The target was gamma-glutamylcyclotransferase from Bacillota.

Target sequence: MRYYFAYGSNMNLEQMARRCPDAEAVGRCVLKDYRLAFRGNRTGWGVASILPEPGKEVQGLLWKITPKCEKSLDFYEGYPNLYGKKEVTVRTKTGEQANVAVYQLH

Starting nanobody, numbered sequentially along the chain: QVQLVESGGGLVQAGGSLRLSCAASGSISSFKAMGWYRQAPGKQRELVAAINNIGRLLYADSVKGRFTLSRDNAKNTVYLQMNSLKPEDTAVYYCNVERPGDYWGQGTQVTVSS

All structures were computed rather than measured, as was every verdict on whether a substitution helped, harmed or left binding unchanged.

## Variant 1

The combination p.Ala50Leu/p.Ile54Leu/p.Glu98Pro was strongly disfavored by the calculation, and the starting design was retained. No reliable complex emerged. In the starting nanobody, Ala50 and Ile54 of CDR2 had rested against target Phe75 and target Gly78 and Asn81, respectively, while Glu98 of CDR3 formed a salt bridge with target Arg19. Proline cannot make that bridge and leucine needs more room than alanine, so either could have contributed.

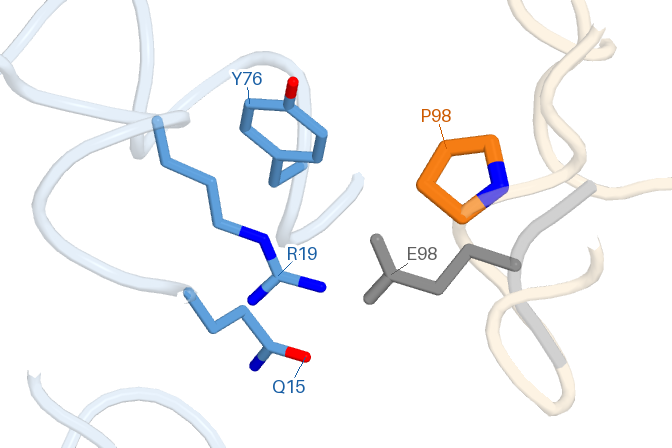
The p.Glu98Pro substitution near target Gln15, Arg19 and Tyr76, with the old side chain gray, the new one orange and target residues blue. Throughout, dashed lines are the polar contacts of just the one model drawn; the description keeps to bonds found in a majority of the models.

## Variant 2

With p.Ser30Gly/p.Asp102Glu, predicted binding was essentially unchanged, and neither substitution was kept. Ser30 in CDR1 had hydrogen-bonded to target Thr43 and lain against target Trp45, whereas glycine only grazed them. In CDR3, Glu102 preserved the salt bridge that aspartate had made to target Arg18. The serine's contacts appeared dispensable, unless the longer acid made up for their loss.

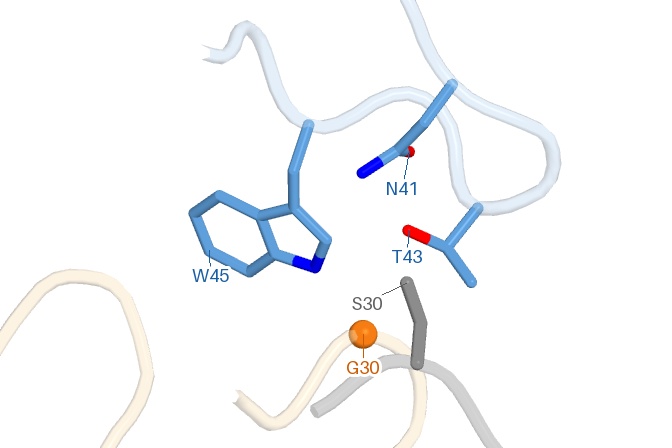
The p.Ser30Gly substitution near target Asn41, Thr43 and Trp45.

## Variant 3

The modelled interaction became much weaker with p.Ser30Thr/p.Lys32Tyr/p.Ile51Val, which was discarded. The nanobody could not be placed with confidence. Lys32 in CDR1 had formed a salt bridge with target Glu77, despite lying near the like charge of target Arg19. Replacing it with a rigid, neutral ring was more drastic than the changes at binder Ser30, beside target Thr43, or Ile51, which only brushed target Phe75, but the effects could not be separated.

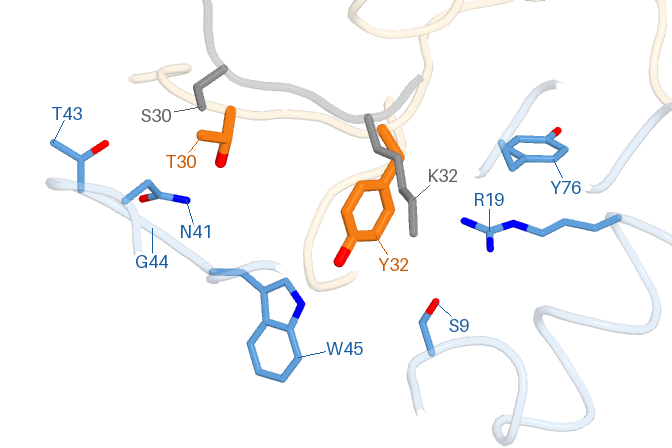
The p.Lys32Tyr/p.Ser30Thr substitutions near target Arg19, Thr43, Trp45 and Tyr76.

## Variant 4

The CDR2 variant p.Ile54Leu/p.Arg56Trp/p.Leu57Ile was predicted to bind more tightly and became the best design so far. Arg56 had hydrogen-bonded to target Asn81 and the backbone of target Tyr79. Tryptophan instead spread across target Phe75, Gly78, Tyr79 and Asn81. Leu54 kept the isoleucine's contacts and also reached target Leu82. Binder position 57 stayed marginal, and binder Ala33 lost touch with target Phe75. Broader packing on this partly aromatic surface plausibly outweighed the lost hydrogen bonds, though no substitution was tested alone.

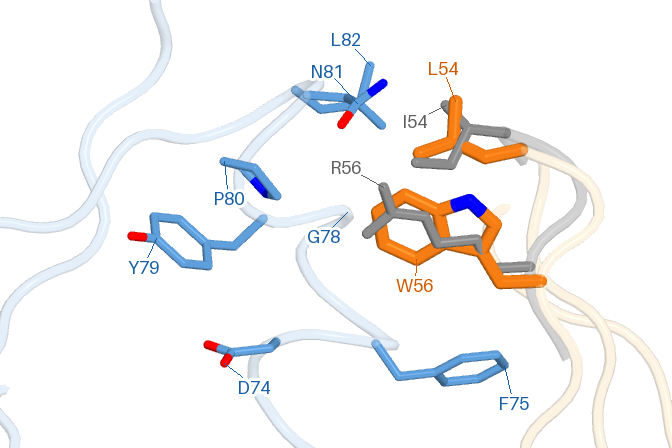
The p.Arg56Trp/p.Ile54Leu substitutions near target Phe75, Gly78, Tyr79, Asn81 and Leu82.

## Variant 5

The calculation favored p.Asn53Phe, and it was carried forward. Asparagine at this CDR2 position had scarcely reached target Leu82. Phenylalanine settled against target Trp45, Glu77, Gly78 and Leu82, and binder Lys32 gained contact with Trp45 too. The ring probably helped by filling an underused, largely nonpolar space between two target loops.

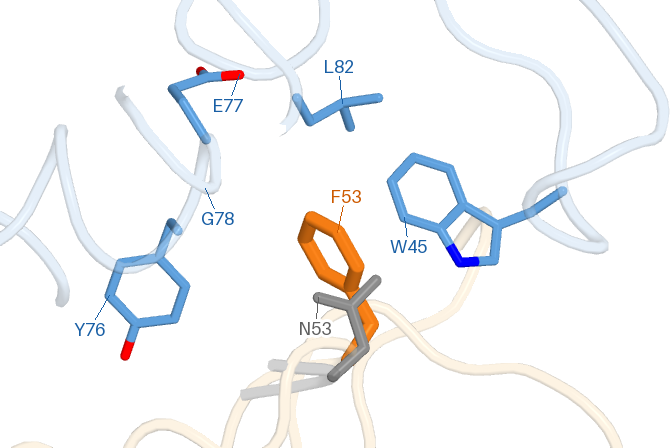
The p.Asn53Phe substitution near target Trp45, Glu77, Gly78 and Leu82.

## Variant 6

Far weaker binding was predicted for p.Lys32Phe/p.Leu58Trp, so it was dropped. No dependable binding arrangement was found. Binder Lys32 had lain along target Trp45, and Leu58 in CDR2 had fitted against helical Ser72 and Phe75 of the target. Removing the positive charge near target Arg19 might have seemed helpful, but either new ring may have been too bulky for its site.

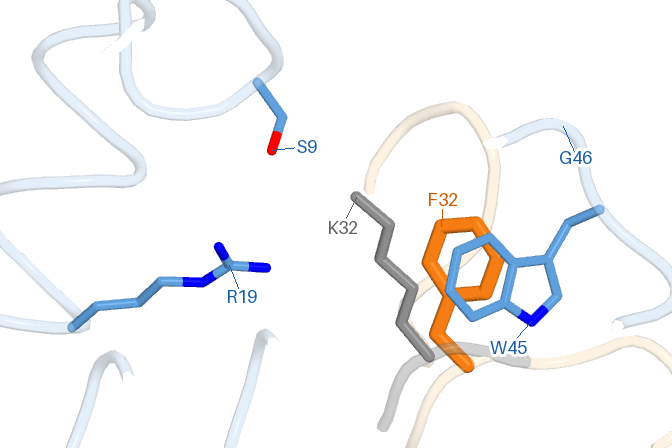
The p.Lys32Phe substitution, laid onto the earlier design's pose, near target Ser9, Arg19, Trp45 and Gly46.

## Variant 7

On its own, p.Ala50Tyr made the modelled interaction much weaker and was not adopted. Binder Ala50 had sat against target Phe75. Tyrosine touched both Phe75 and target Tyr76, but binder Ala33 lost its own contact with Tyr76. The likely reading was that a small side chain let the nanobody sit close to this helix, while a large ring got in the way.

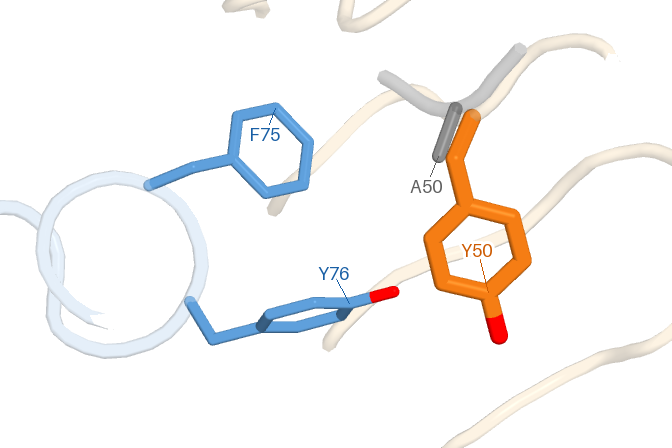
The p.Ala50Tyr substitution near target Phe75 and Tyr76.

## Variant 8

In CDR3, p.Arg99Tyr/p.Pro100Arg strengthened the modelled interaction, giving a new best design so far. Arg99 had by then no consistent partner, whereas tyrosine lay against target Trp45 and hydrogen-bonded to the backbone of target Thr43. Arg100 retained the proline's contact with Trp45 and added packing and a hydrogen bond at the backbone of target Gly44. The backbone of binder Ser30 also gained a hydrogen bond to Trp45. Together, the new side chains seemed to suit a loop offering both an aromatic face and accessible backbone groups.

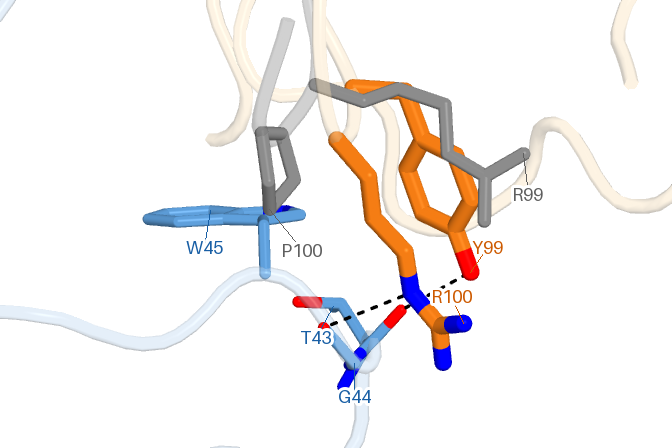
The p.Pro100Arg/p.Arg99Tyr substitutions near target Thr43, Gly44 and Trp45.

## Variant 9

The calculation strongly disfavored p.Ser30Gln/p.Phe31Ile/p.Tyr99Lys, and all were set aside. Binder Lys99 made no lasting contact where tyrosine had engaged target Thr43 and Trp45, and neighboring Arg100 lost its hold on target Gly44 and Trp45. In CDR1, Gln30 hydrogen-bonded to the Thr43 backbone and touched Trp45, but the serine's backbone bond to Trp45 was gone. Ile31 lost the phenylalanine's slight contact with Trp45. The release of CDR3 from this loop was a plausible cause.

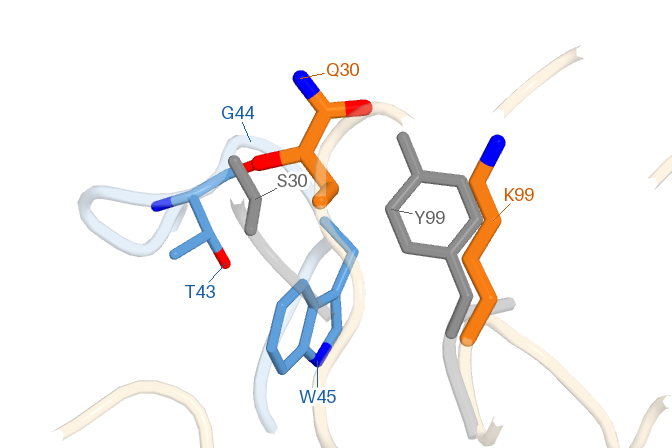
The p.Ser30Gln/p.Tyr99Lys substitutions near target Thr43, Gly44 and Trp45.

## Variant 10

The variant p.Ala33Leu/p.Leu54Phe was predicted to bind more weakly and was not kept. Leu33 in CDR1 added target Phe75 to the alanine's contact with target Tyr76. Binder Phe54 reached target Leu82 as well as Gly78 and Asn81, which were the leucine's partners at this stage. However, binder Phe53 lost Gly78 and Leu82 and touched target Thr43 instead, suggesting that the adjacent rings competed for the same surface.

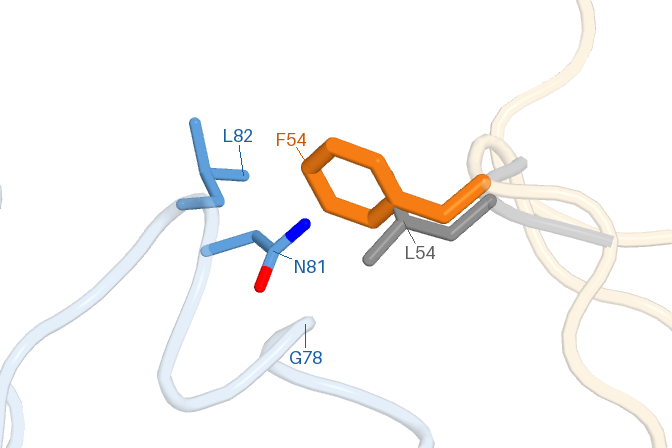
The p.Leu54Phe substitution near target Gly78, Asn81 and Leu82.

## Variant 11

Tighter binding was predicted for p.Ser30Arg/p.Ala33Val/p.Asp102Val, which became the best design so far. Binder Val33 touched target Phe75 and Tyr76, where alanine had reached only Tyr76. Arg30 preserved the serine's packing on target Thr43 and its backbone hydrogen bond to target Trp45. Binder Val102 gave up the salt bridge and barely reached target Arg18, so that bridge was apparently not essential. A snugger fit at position 33 could explain the gain, but it was not isolated.

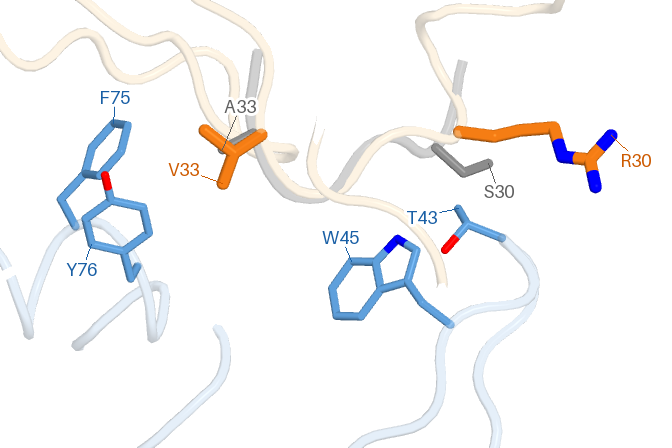
The p.Ser30Arg/p.Ala33Val substitutions near target Thr43, Trp45, Phe75 and Tyr76.

## Variant 12

The calculation was indifferent to p.Ile57Met, and isoleucine stayed. Both side chains only skimmed target Phe75, consistent with a peripheral role for this CDR2 position. Framework Tyr37 of the binder lost its hydrogen bond to target Tyr76 without an evident penalty.

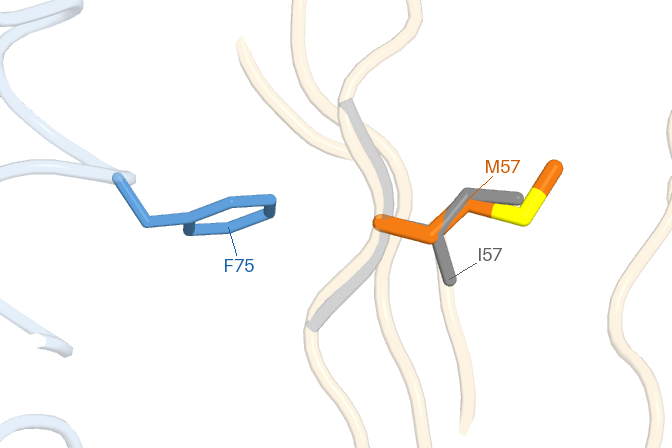
The p.Ile57Met substitution near target Phe75.

## Variant 13

With p.Arg30Asn/p.Phe53Leu/p.Glu98Trp, the modelled interaction weakened sharply, and the variant was abandoned. Its placement on the target was uncertain. The substitutions shortened binder residue 30 beside target Thr43, removed the binder ring spanning target Trp45, Gly78 and Leu82, and replaced the acidic partner of target Arg19 with a bulky, neutral group. As in variant 1, losing Glu98 accompanied a large setback without being singled out as its cause.

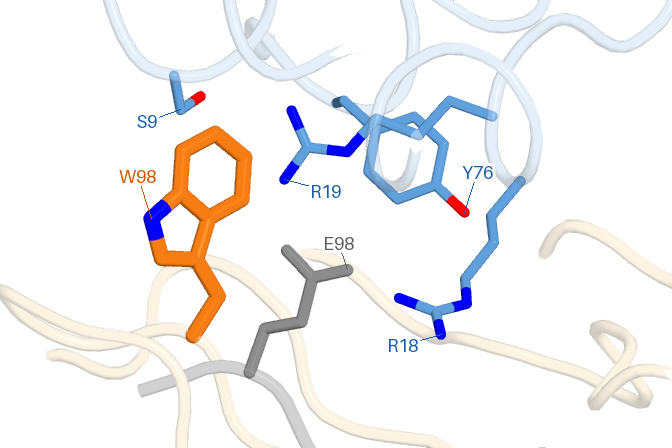
The p.Glu98Trp substitution near target Ser9, Arg18, Arg19 and Tyr76.

## Variant 14

The single substitution p.Ile51Trp was disfavored by the calculation and left out. Like isoleucine, tryptophan at this CDR2 position hardly met target Phe75. Elsewhere, binder Val33 lost Phe75 and binder Lys64 came near the like charge of target Lys71, although binder Phe53 gained target Glu77 and binder Glu98 gained a salt bridge to target Arg18. The cost therefore seemed indirect, perhaps from added bulk shifting the nanobody's binding face.

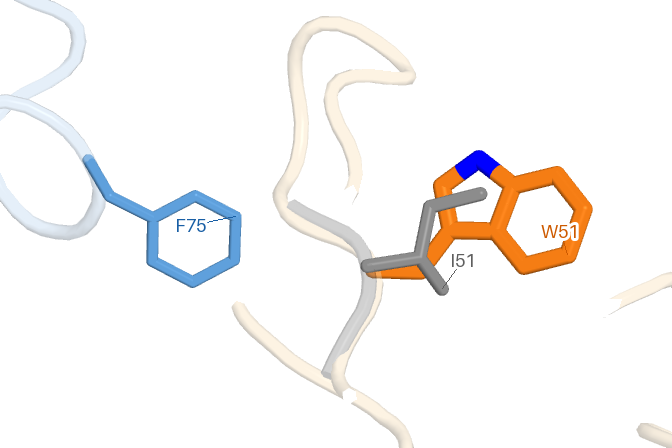
The p.Ile51Trp substitution near target Phe75.

## Variant 15

The CDR2 pair p.Asn52Trp/p.Phe53Leu was predicted to bind far more weakly and was not retained. The calculation gave no trustworthy complex. Binder Asn52 had both rested on target Phe75 and hydrogen-bonded to its backbone, a close fit that tryptophan was unlikely to reproduce. Leucine at binder position 53 may also have covered less of target Trp45 and Leu82.

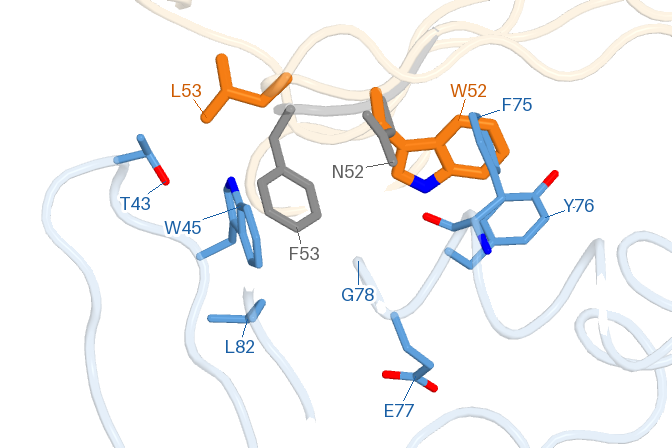
The p.Phe53Leu/p.Asn52Trp substitutions, laid onto the earlier design's pose, near target Trp45, Phe75, Gly78 and Leu82.

## Variant 16

Predicted binding fell steeply with p.Ser29Gly/p.Asn52Thr/p.Leu54Asn, so none was carried forward. Again, no convincing arrangement emerged. Ser29 in CDR1 had only brushed target Thr43, which made the CDR2 changes likelier causes. Threonine may have been too short to replace the hydrogen bond from binder Asn52 to the target Phe75 backbone, while Asn54 put a polar group where leucine had covered target Gly78 and Asn81.

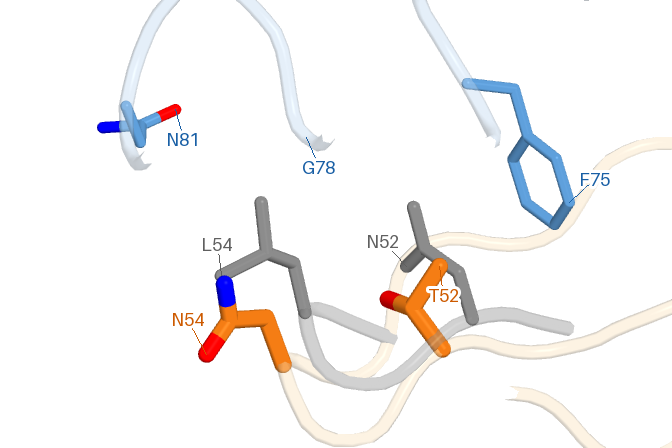
The p.Asn52Thr/p.Leu54Asn substitutions near target Phe75, Gly78 and Asn81.

## Variant 17

The modelled interaction was weaker with p.Leu54Phe/p.Tyr99Phe, and the best design so far stood. Binder Phe99 still lay on target Trp45 but lacked the tyrosine's hydroxyl and lost the hydrogen bond to the target Thr43 backbone. As in variant 10, binder Phe54 reached target Leu82 while binder Phe53 traded target Gly78 and Leu82 for Thr43. The recurrence supported crowding in CDR2, though the lost hydrogen bond may also have mattered.

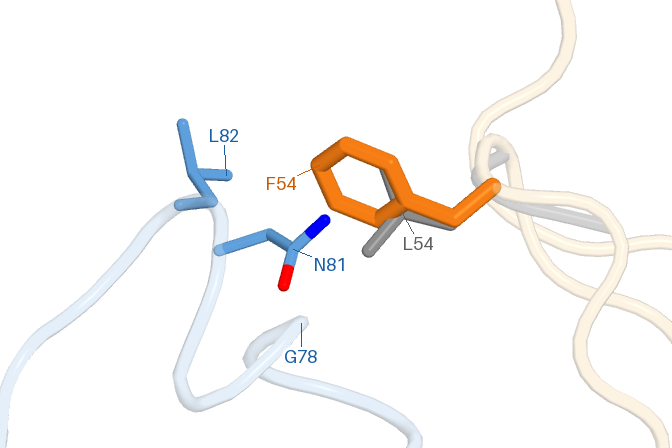
The p.Leu54Phe substitution beside target Gly78, Asn81 and Leu82.

## The final design

Variant 11 was the best overall, with a confidently modelled interface and much tighter predicted binding than the starting nanobody. It carried p.Ser30Arg/p.Ala33Val/p.Asn53Phe/p.Ile54Leu/p.Arg56Trp/p.Leu57Ile/p.Arg99Tyr/p.Pro100Arg/p.Asp102Val.

Final sequence: QVQLVESGGGLVQAGGSLRLSCAASGSISRFKVMGWYRQAPGKQRELVAAINFLGWILYADSVKGRFTLSRDNAKNTVYLQMNSLKPEDTAVYYCNVEYRGVYWGQGTQVTVSS

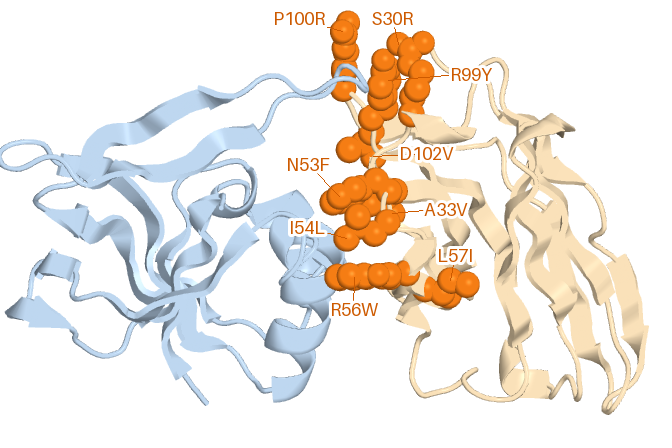
The whole final complex, with the target pale blue, the binder pale orange and side chains differing from the start shown as orange spheres.

## What the predictions favored

The predictions favored close packing around target Phe75 and Tyr76 and across the loop from Gly78 to Leu82. On the binder, this meant compact Val33 and Ala50, aliphatic Leu54 and Leu58, aromatic Phe53 and Trp56, and Asn52 to hydrogen-bond with the Phe75 backbone. At the target loop from Thr43 to Trp45, they favored side chains that combined packing with hydrogen bonds to the backbone, as binder Tyr99 and Arg100 did, with binder Arg30 and Lys32 alongside.

The favored design also kept salt bridges from binder Glu98 to target Arg19 and from framework Asp61 to target Lys68, while framework Tyr37 and Trp104 lay against target Arg18. An acid at binder position 102 appeared optional, and position 57 tolerated another nonpolar residue.

The clearest changes to avoid were large rings at binder positions 50 and 51, each disfavored on its own. Rings at binder positions 32 and 54, and replacements of Asn52, Phe53, Glu98 or Tyr99, were disfavored too, though only in combinations. Added bulk appeared to help where it filled open space, and to hurt where it displaced a neighbor's contacts.